The target is a DUF35 domain-containing protein from Nitrospirota, and the sequence below may be one domain of it. The binder is a 70-residue minibinder. Every structure here, and every effect on binding, is presumably a reasonable guess from a structure prediction model; nothing has been measured.

Target sequence: MSSSLVLAEEPTSIQQILEEPKIYHLRHVTMRGTVRDVQPLAPYTLASGDPCYGAYLFRLEEDEATISVAVLGICGRPVVRDPEVEDGDRVEVSATIQAPSHGGTILSFKGPKAASEEEAVVQAVADRILPIVE

Starting binder sequence: QSKREIVLRFAREAYEEVRREGAEDLRTMVMYLVNYLFEEAKRVDEEELEREARKYMEFLRRMIREYKQQ

The two are predicted to dock like this:
Amino acid sequence: MSSSLVLAEEPTSIQQILEEPKIYHLRHVTMRGTVRDVQPLAPYTLASGDPCYGAYLFRLEEDEATISVAVLGICGRPVVRDPEVEDGDRVEVSATIQAPSHGGTILSFKGPKAASEEEAVVQAVADRILPIVE
Amino acid sequence: QSKREIVLRFAREAYEEVRREGAEDLRTMVMYLVNYLFEEAKRVDEEELEREARKYMEFLRRMIREYKQQ
Repeated sequence: MSSSLVLAEEPTSIQQILEEPKIYHLRHVTMRGTVRDVQPLAPYTLASGDPCYGAYLFRLEEDEATISVAVLGICGRPVVRDPEVEDGDRVEVSATIQAPSHGGTILSFKGPKAASEEEAVVQAVADRILPIVE
Repeated sequence: QSKREIVLRFAREAYEEVRREGAEDLRTMVMYLVNYLFEEAKRVDEEELEREARKYMEFLRRMIREYKQQ
């Protein structure tokens, strides 16, 4: 018996996400592109919890479209976690898109919250980043 | 009931609810909620942790509703 196709998540165009962000809100996607503007974040604290370390942001560029990617911190014990990427890296990013409509839910670096109008930007929250090897 | 058991119960229930509601795209968000709740467990007693877990579950249910409205 031949098997059917394995259910693999095909890469999603960054441009498509940016053109119709509402459709992609809270959807899990895989994207490919070039890393730009890696920004390590200072430690931060959930409410009254221990600090979270090793969070960082970058832009993922595909052709001329870019999307903000957030890698949330590891909380608890102080650890050194450098960003897993550098500017210019070609990567595949698996992430859940946040593009809330008015007053929708956002999972922020500091935990769950409701989106304000200023926070209604498109952002990908990453769960896996793999290098694309030439 | 230990704090670890409280968090693991939250995790089991959250992942099952996401699966049951057809919202498995939210597994990344569940993962972060579980991680955050483990960190709260280090600071609060069992009663407060149960309250935080319930708040996190309600947040997740709101996300699921938003997910399904599209």

In its modelled pose, the starting design meets the target with a short loop, helix 2 and helix 3; helix 1 makes no listed contact. Binder D25 and L26, in the loop, sit by target L26, R27 and H28. Along helix 2, Y32 and Y36 lie on a greasy patch that includes target L72, L107 and V125, while E39 and R43 reach towards target C75, G76 and S48. On helix 3, Y56 and F59 cover target P112, and M63, E66 and Y67 run along target T105, L26 and R27. This design is the first parent.

## Variant 1: L33Y + E39I

This variant ranks lower than the parent, which stays in place. In the parent, L33 rests on target P112, and the E39 side chain hydrogen-bonds to the backbone of target G76 while sitting close to the like-charged D50. Isoleucine removes that repulsion but cannot make the hydrogen bond, which may be the costlier loss. The new side chains have no reliable modelled placement, so the two mutations cannot be separated.

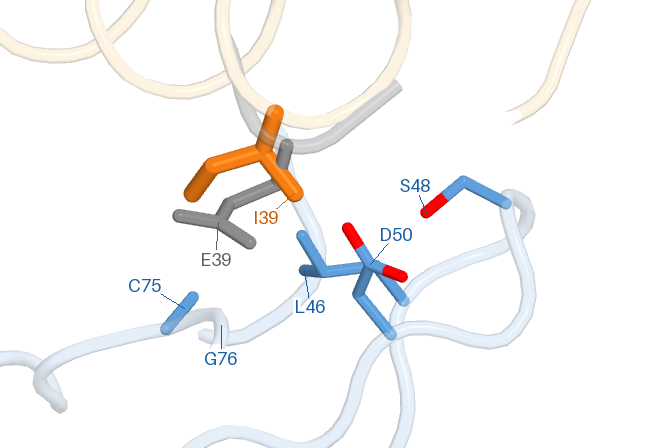
Close-up of E39I, with the old side chain in gray, the new one in orange and target residues L46, S48, D50, C75 and G76 in blue. Throughout, dashed lines are the polar contacts of just the one model drawn; the text counts only contacts that most of the models share.

## Variant 2: T28H + M63Y

The modelled interaction gets much weaker, and the starting design remains the parent. There, T28 is a small side chain hydrogen-bonding to target T96 and D127, and M63 lies against target L26 and T105. Both replacements are bulkier and carry rings, so crowding is a plausible cause. The model gives no dependable view of either new contact.

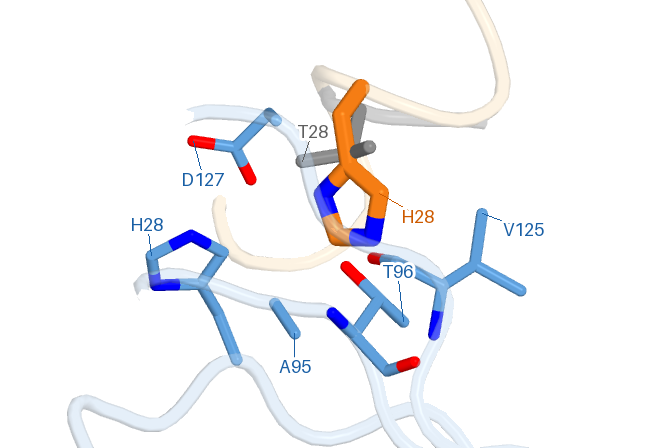
Close-up of T28H laid onto the earlier design's pose, with target residues H28, A95, T96, V125 and D127.

## Variant 3: L26K + Y67F

Together these mutations are predicted to be very harmful, and neither is kept. Binder L26 packs against the target's own L26, a greasy pairing that a charged lysine suits poorly. Y67 lies over target L26 and R27, and its hydrogen bond to R27 comes from the binder's backbone, so losing the tyrosine hydroxyl does not directly remove it. The lysine is therefore the likelier problem, though the pair leaves this unproven.

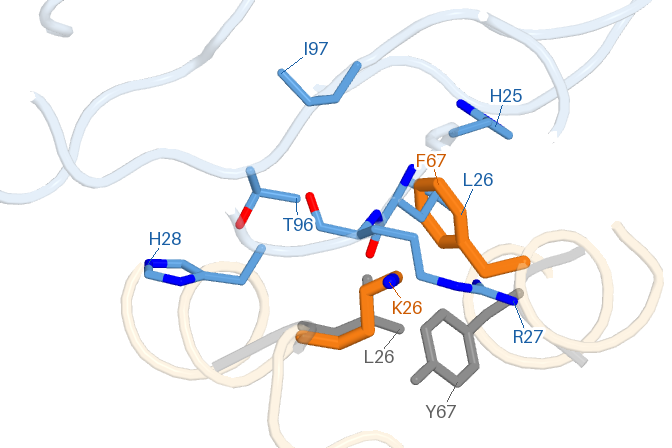
Close-up of Y67F and L26K laid onto the earlier design's pose, with target residues H25, L26, R27, H28, T96 and I97.

## Variant 4: Y32W + Q70E

The variant ranks below the parent, so the starting design carries on. Y32 packs on target L72, L107 and V125, and its side chain hydrogen-bonds to the backbone of target A126. Tryptophan is still aromatic but larger, and it may not fit where tyrosine does. At the end of the chain, Q70 touches target R27; a glutamate there could in principle suit the arginine's charge, yet any such benefit does not rescue the pair.

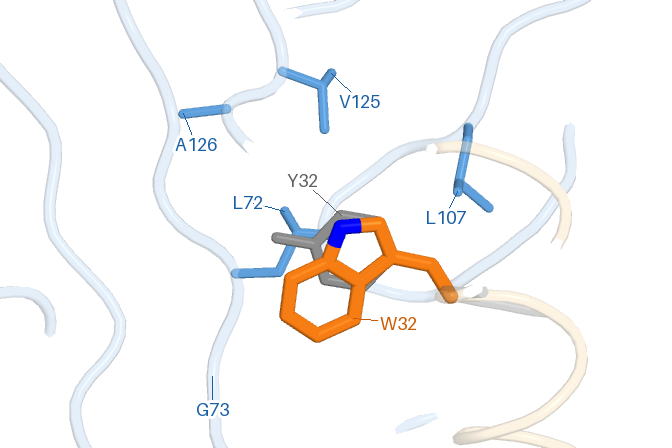
Close-up of Y32W, with target residues L72, G73, L107, V125 and A126.

## Variant 5: R43Q + E66S

Predicted to be harmful, this pair is dropped. R43 rests on target S48. E66 does more: it hydrogen-bonds to target H25 and T105, including the backbone of T105, and packs on G104. Serine is much shorter and uncharged, so it probably cannot replace all of that. Where the new side chains settle is unclear, and R43Q may contribute too.

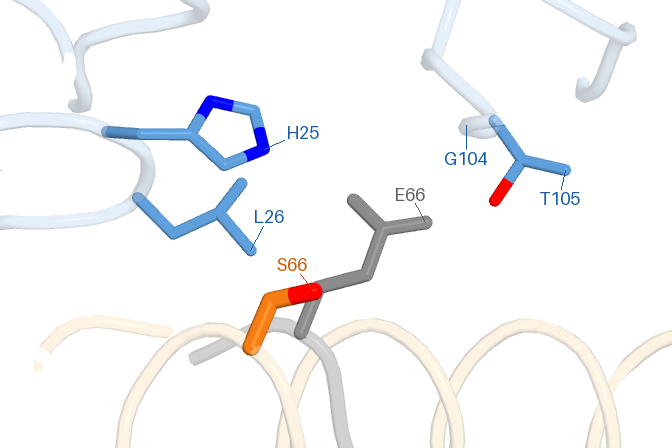
Close-up of E66S, with target residues H25, L26, G104 and T105.

## Variant 6: T28N + E40I

This variant ranks level with the parent: the pair looks harmless, but it offers no gain and is not carried forward. N28 keeps the hydrogen bond to target D127 and exchanges the one to T96 for one to target H28. That is a like-for-like swap of one small polar side chain for another, which fits the flat result. E40 has only slight contact with target A47, and I40 only slight contact with L46 and S48. Elsewhere, the backbone hydrogen bond from D25 to target T96 disappears, while R43 gains contact with target G49.

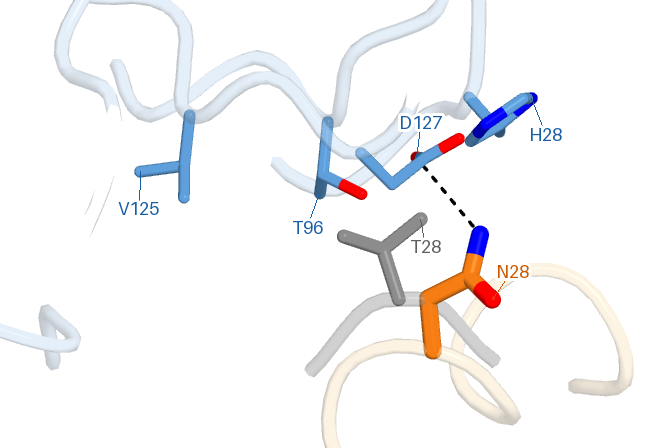
Close-up of T28N, with target residues H28, T96, V125 and D127.

## Variant 7: Y56F + F59L

A large drop in rank follows, and the parent is unchanged. Both positions cover target P112, and F59 also packs on target T105 and I106. Y56F removes only a hydroxyl, for which no hydrogen bond is listed, whereas F59L gives up an aromatic ring. The smaller surface at position 59 is the more likely cause, but the two mutations are not tested apart.

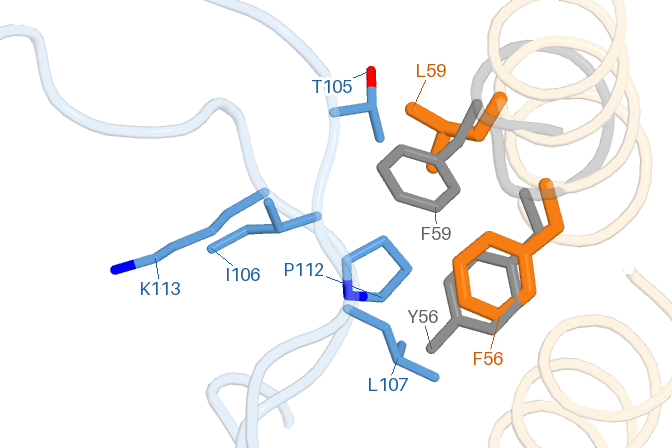
Close-up of F59L and Y56F, with target residues T105, I106, L107, P112 and K113.

## Variant 8: L26R + Y36W

The modelled interaction gets weaker, and the starting design is still the parent. L26R again puts a positive charge against target L26, as L26K does in variant 3. Y36 packs on target L46, C75, L107 and G111, and its side chain hydrogen-bonds to the backbone of target F109. Tryptophan offers a larger greasy surface there, but the model does not place it confidently in this variant. The charge at position 26 is a reasonable suspect; position 36 stays an open question.

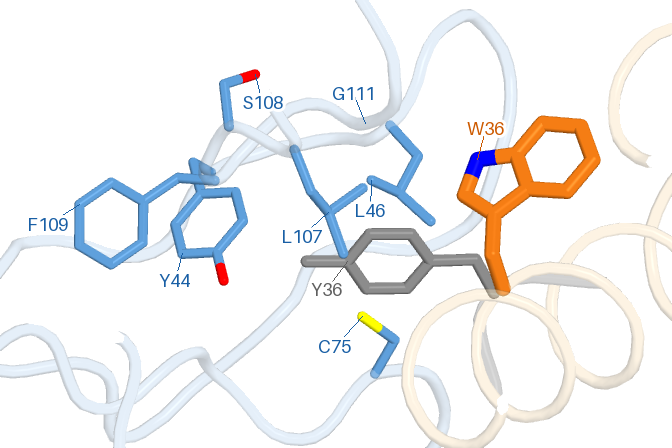
Close-up of Y36W laid onto the earlier design's pose, with target residues Y44, L46, C75, L107, S108, F109 and G111.

## Variant 9: E39I + F59I

Again the variant ranks lower, and neither mutation survives. E39I returns with a different partner, and it again gives up the side-chain hydrogen bond to the backbone of target G76. F59I, like F59L before it, replaces a ring with a smaller greasy side chain beside target T105, I106 and P112. Either loss could explain the result.

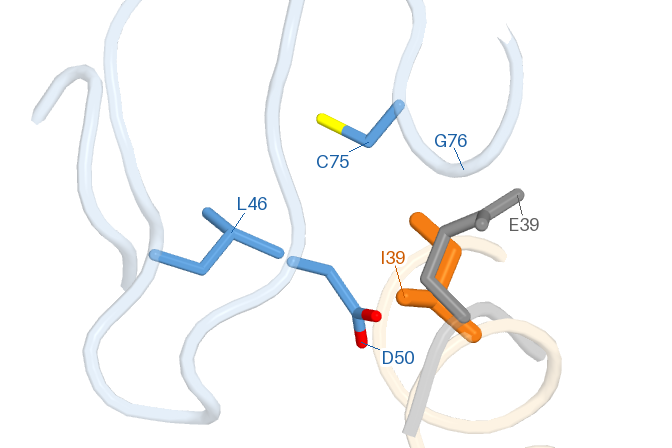
Close-up of E39I, with target residues L46, D50, C75 and G76.

## Variant 10: D25L + Y67I

Much weaker modelled binding is the outcome here, and the parent holds. The D25 side chain hydrogen-bonds to the backbone of target H28, and the residue also packs on target R27 and H28. Leucine has neither the charge nor the hydrogen-bonding ability to replace this. Y67I also strips an aromatic ring from over target L26 and R27, so the blame may be shared.

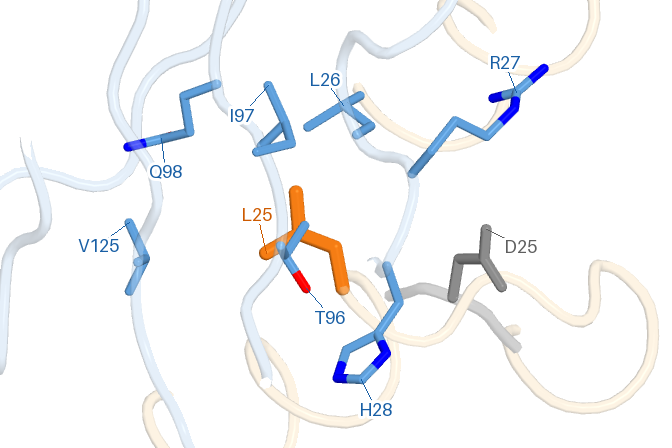
Close-up of D25L laid onto the earlier design's pose, with target residues L26, R27, H28, T96, I97, Q98 and V125.

## Variant 11: R62M + Y67N

This pair is predicted to be harmful, and the starting design stays the parent. R62 only grazes target T105, so there is little contact to lose at that position. Y67 covers target L26 and R27, and asparagine is smaller, more polar and not aromatic. Y67N is thus the likelier culprit, although the new pose is too uncertain to confirm it.

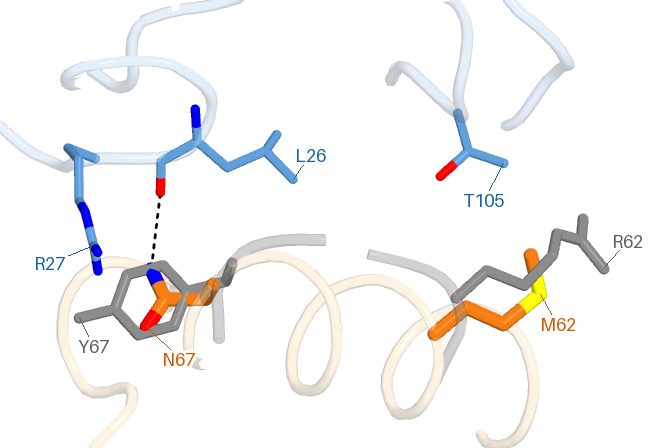
Close-up of Y67N and R62M, with target residues L26, R27 and T105.

## Variant 12: Y36W + V44L

The variant ranks higher than the starting design and becomes the new parent, with both mutations kept. W36 packs on target L46, L72, L107, G111 and P112; it gives up contact with C75 and the hydrogen bond to the backbone of F109. The broader greasy surface may outweigh that lost bond. Position 44 has no steady target contact before or after, so its part is unclear. Nearby, K42 forms a salt bridge with target D50, the E39 side chain hydrogen-bonds to the backbone of D50, and F59 reaches target L107.

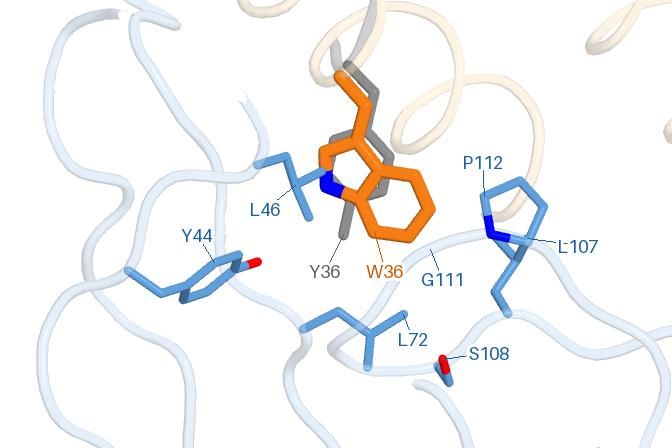
Close-up of Y36W, with target residues Y44, L46, L72, L107, S108, G111 and P112.

## Variant 13: D25E + F59S

Against the new parent, the modelled interaction gets far weaker, and the pair is rejected. E25 keeps its contact with target R27 and H28, and its side chain hydrogen-bonds to the backbone of H28, but the backbone hydrogen bond to target T96 is gone. S59 keeps only P112, where F59 also covers T105, L107 and K113. Swapping a large ring for a tiny polar side chain probably accounts for much of the drop, with some share possible from D25E.

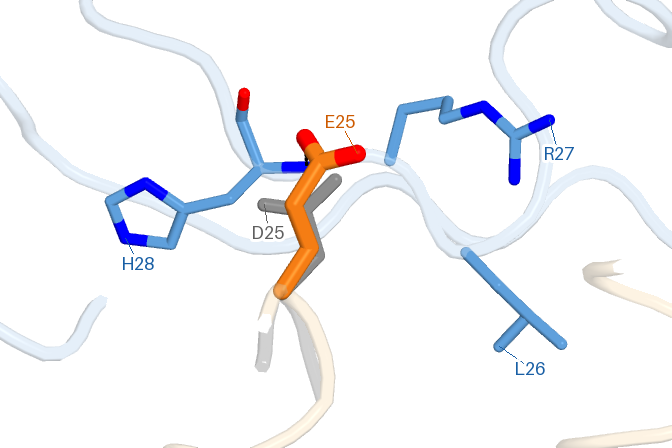
Close-up of D25E, with target residues L26, R27 and H28.

## Variant 14: D25V + Y32P

These mutations are predicted to be very harmful, so the variant 12 design remains the parent. D25V removes a charged, hydrogen-bonding side chain next to target R27 and H28. Y32P removes the ring that packs on target L72, L107 and V125, along with side-chain hydrogen bonds to the backbones of L72 and A126. Proline also tends to disrupt helices, and position 32 lies within helix 2. Either mutation could do serious damage.

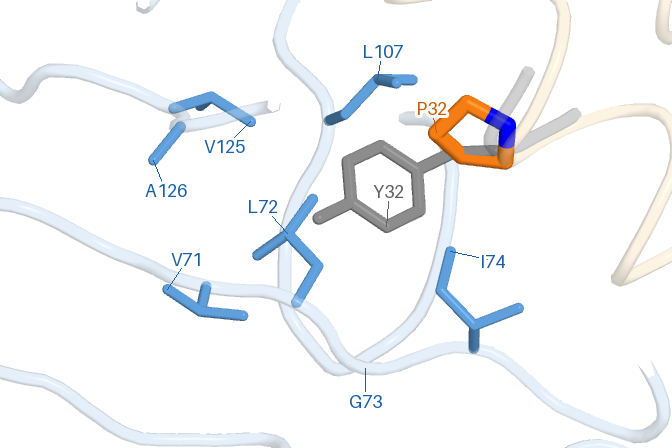
Close-up of Y32P laid onto the earlier design's pose, with target residues V71, L72, G73, I74, L107, V125 and A126.

## Variant 15: K42F + R43L

This variant ranks higher and takes over as the parent, carrying both mutations forward. F42 loses the salt bridge to target D50 but packs on target R77, and an aromatic ring can sit favourably against an arginine. L43 leaves target S48 for light contact with P51 and G76. Further along, T28 hydrogen-bonds to target T96 and touches V125, and M31 meets D127, while L33 loses P112 and E39 loses its bond to the D50 backbone. The pair does not show which mutation matters more.

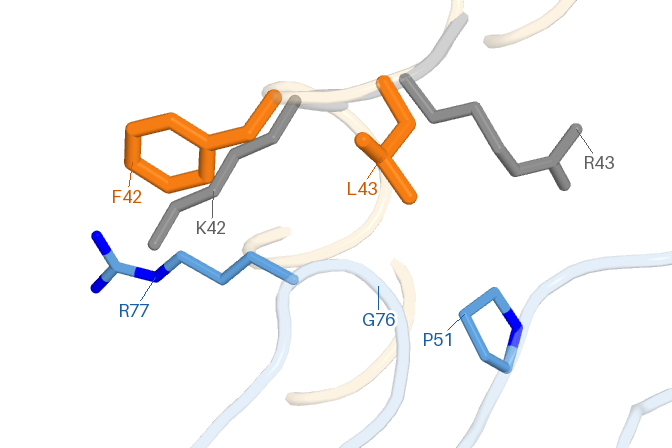
Close-up of R43L and K42F, with the old binder laid onto the new pose and target residues P51, G76 and R77.

## Variant 16: F38Y + M63V

Once more the modelled interaction gets stronger, and this variant replaces the parent. V63 keeps target L26 and T105 but drops I106, so a smaller greasy side chain seems to be enough there. Y38 only brushes target R77. Around them, D25 regains its side-chain hydrogen bond to the backbone of target H28, and R27 bonds to H28 as well; M29 loses T96 and V125, and E39 loses C75. With gains and losses mixed, the contacts do not fully explain the improvement.

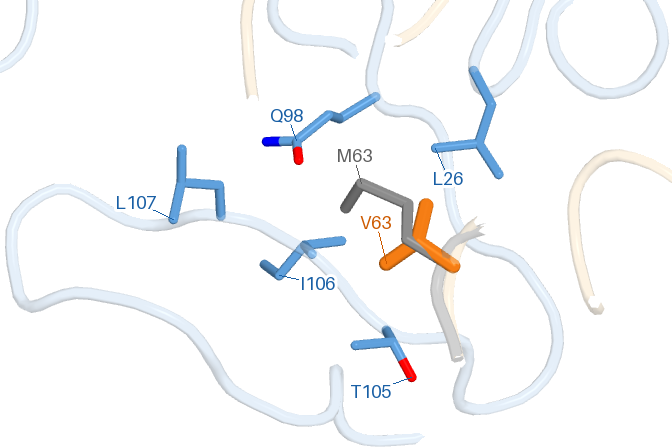
Close-up of M63V, with target residues L26, Q98, T105, I106 and L107.

## The best design

The variant 16 design is the overall best and ranks far above the start. It carries Y36W, F38Y, K42F, R43L, V44L and M63V. In its modelled pose, the W36 side chain hydrogen-bonds to the backbone of target G73, and E39 forms a salt bridge with target R77.

Final binder sequence: QSKREIVLRFAREAYEEVRREGAEDLRTMVMYLVNWLYEEAFLLDEEELEREARKYMEFLRRVIREYKQQ

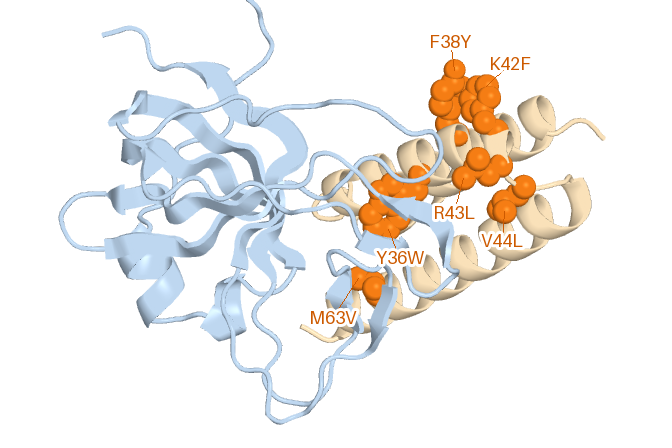
The whole final complex, with the target in pale blue, the binder in pale orange and the side chains that differ from the start as orange spheres.

## What this target wants from a binder

The predictions favor a broad greasy and aromatic centre. Position 36 appears to suit tryptophan, lying over target L46, L72 and L107, though its one losing variant also carries L26R and its winning one V44L. Position 32 is best left as tyrosine, since tryptophan and proline both appear in losing pairs. Position 59 favors phenylalanine: leucine, isoleucine and serine all come with losses, each alongside another mutation.

At the loop end, aspartate is the safest choice at position 25, beside target R27 and H28; leucine, glutamate and valine all sit in variants that fall far. Position 26 favors a greasy side chain against target L26, and both positive replacements do badly. Tyrosine is the best-supported choice at 67, and a small polar side chain suits 28, where asparagine is harmless in its pair. At 63, the predictions favor valine over tyrosine, though each is tested with a partner.

Near target R77, phenylalanine at 42 and leucine at 43 are favored as a pair. Glutamate is worth keeping at 39, where isoleucine loses twice, and at 66, where serine does. Positions 38 and 44 have too little contact to teach much. E40 still sits close to the like-charged target D50; E40I is harmless in an earlier parent but untested in this one.

Above all, the predictions advise against putting positive charge at 26, shrinking 59, or giving up the polar contacts of D25 and E66.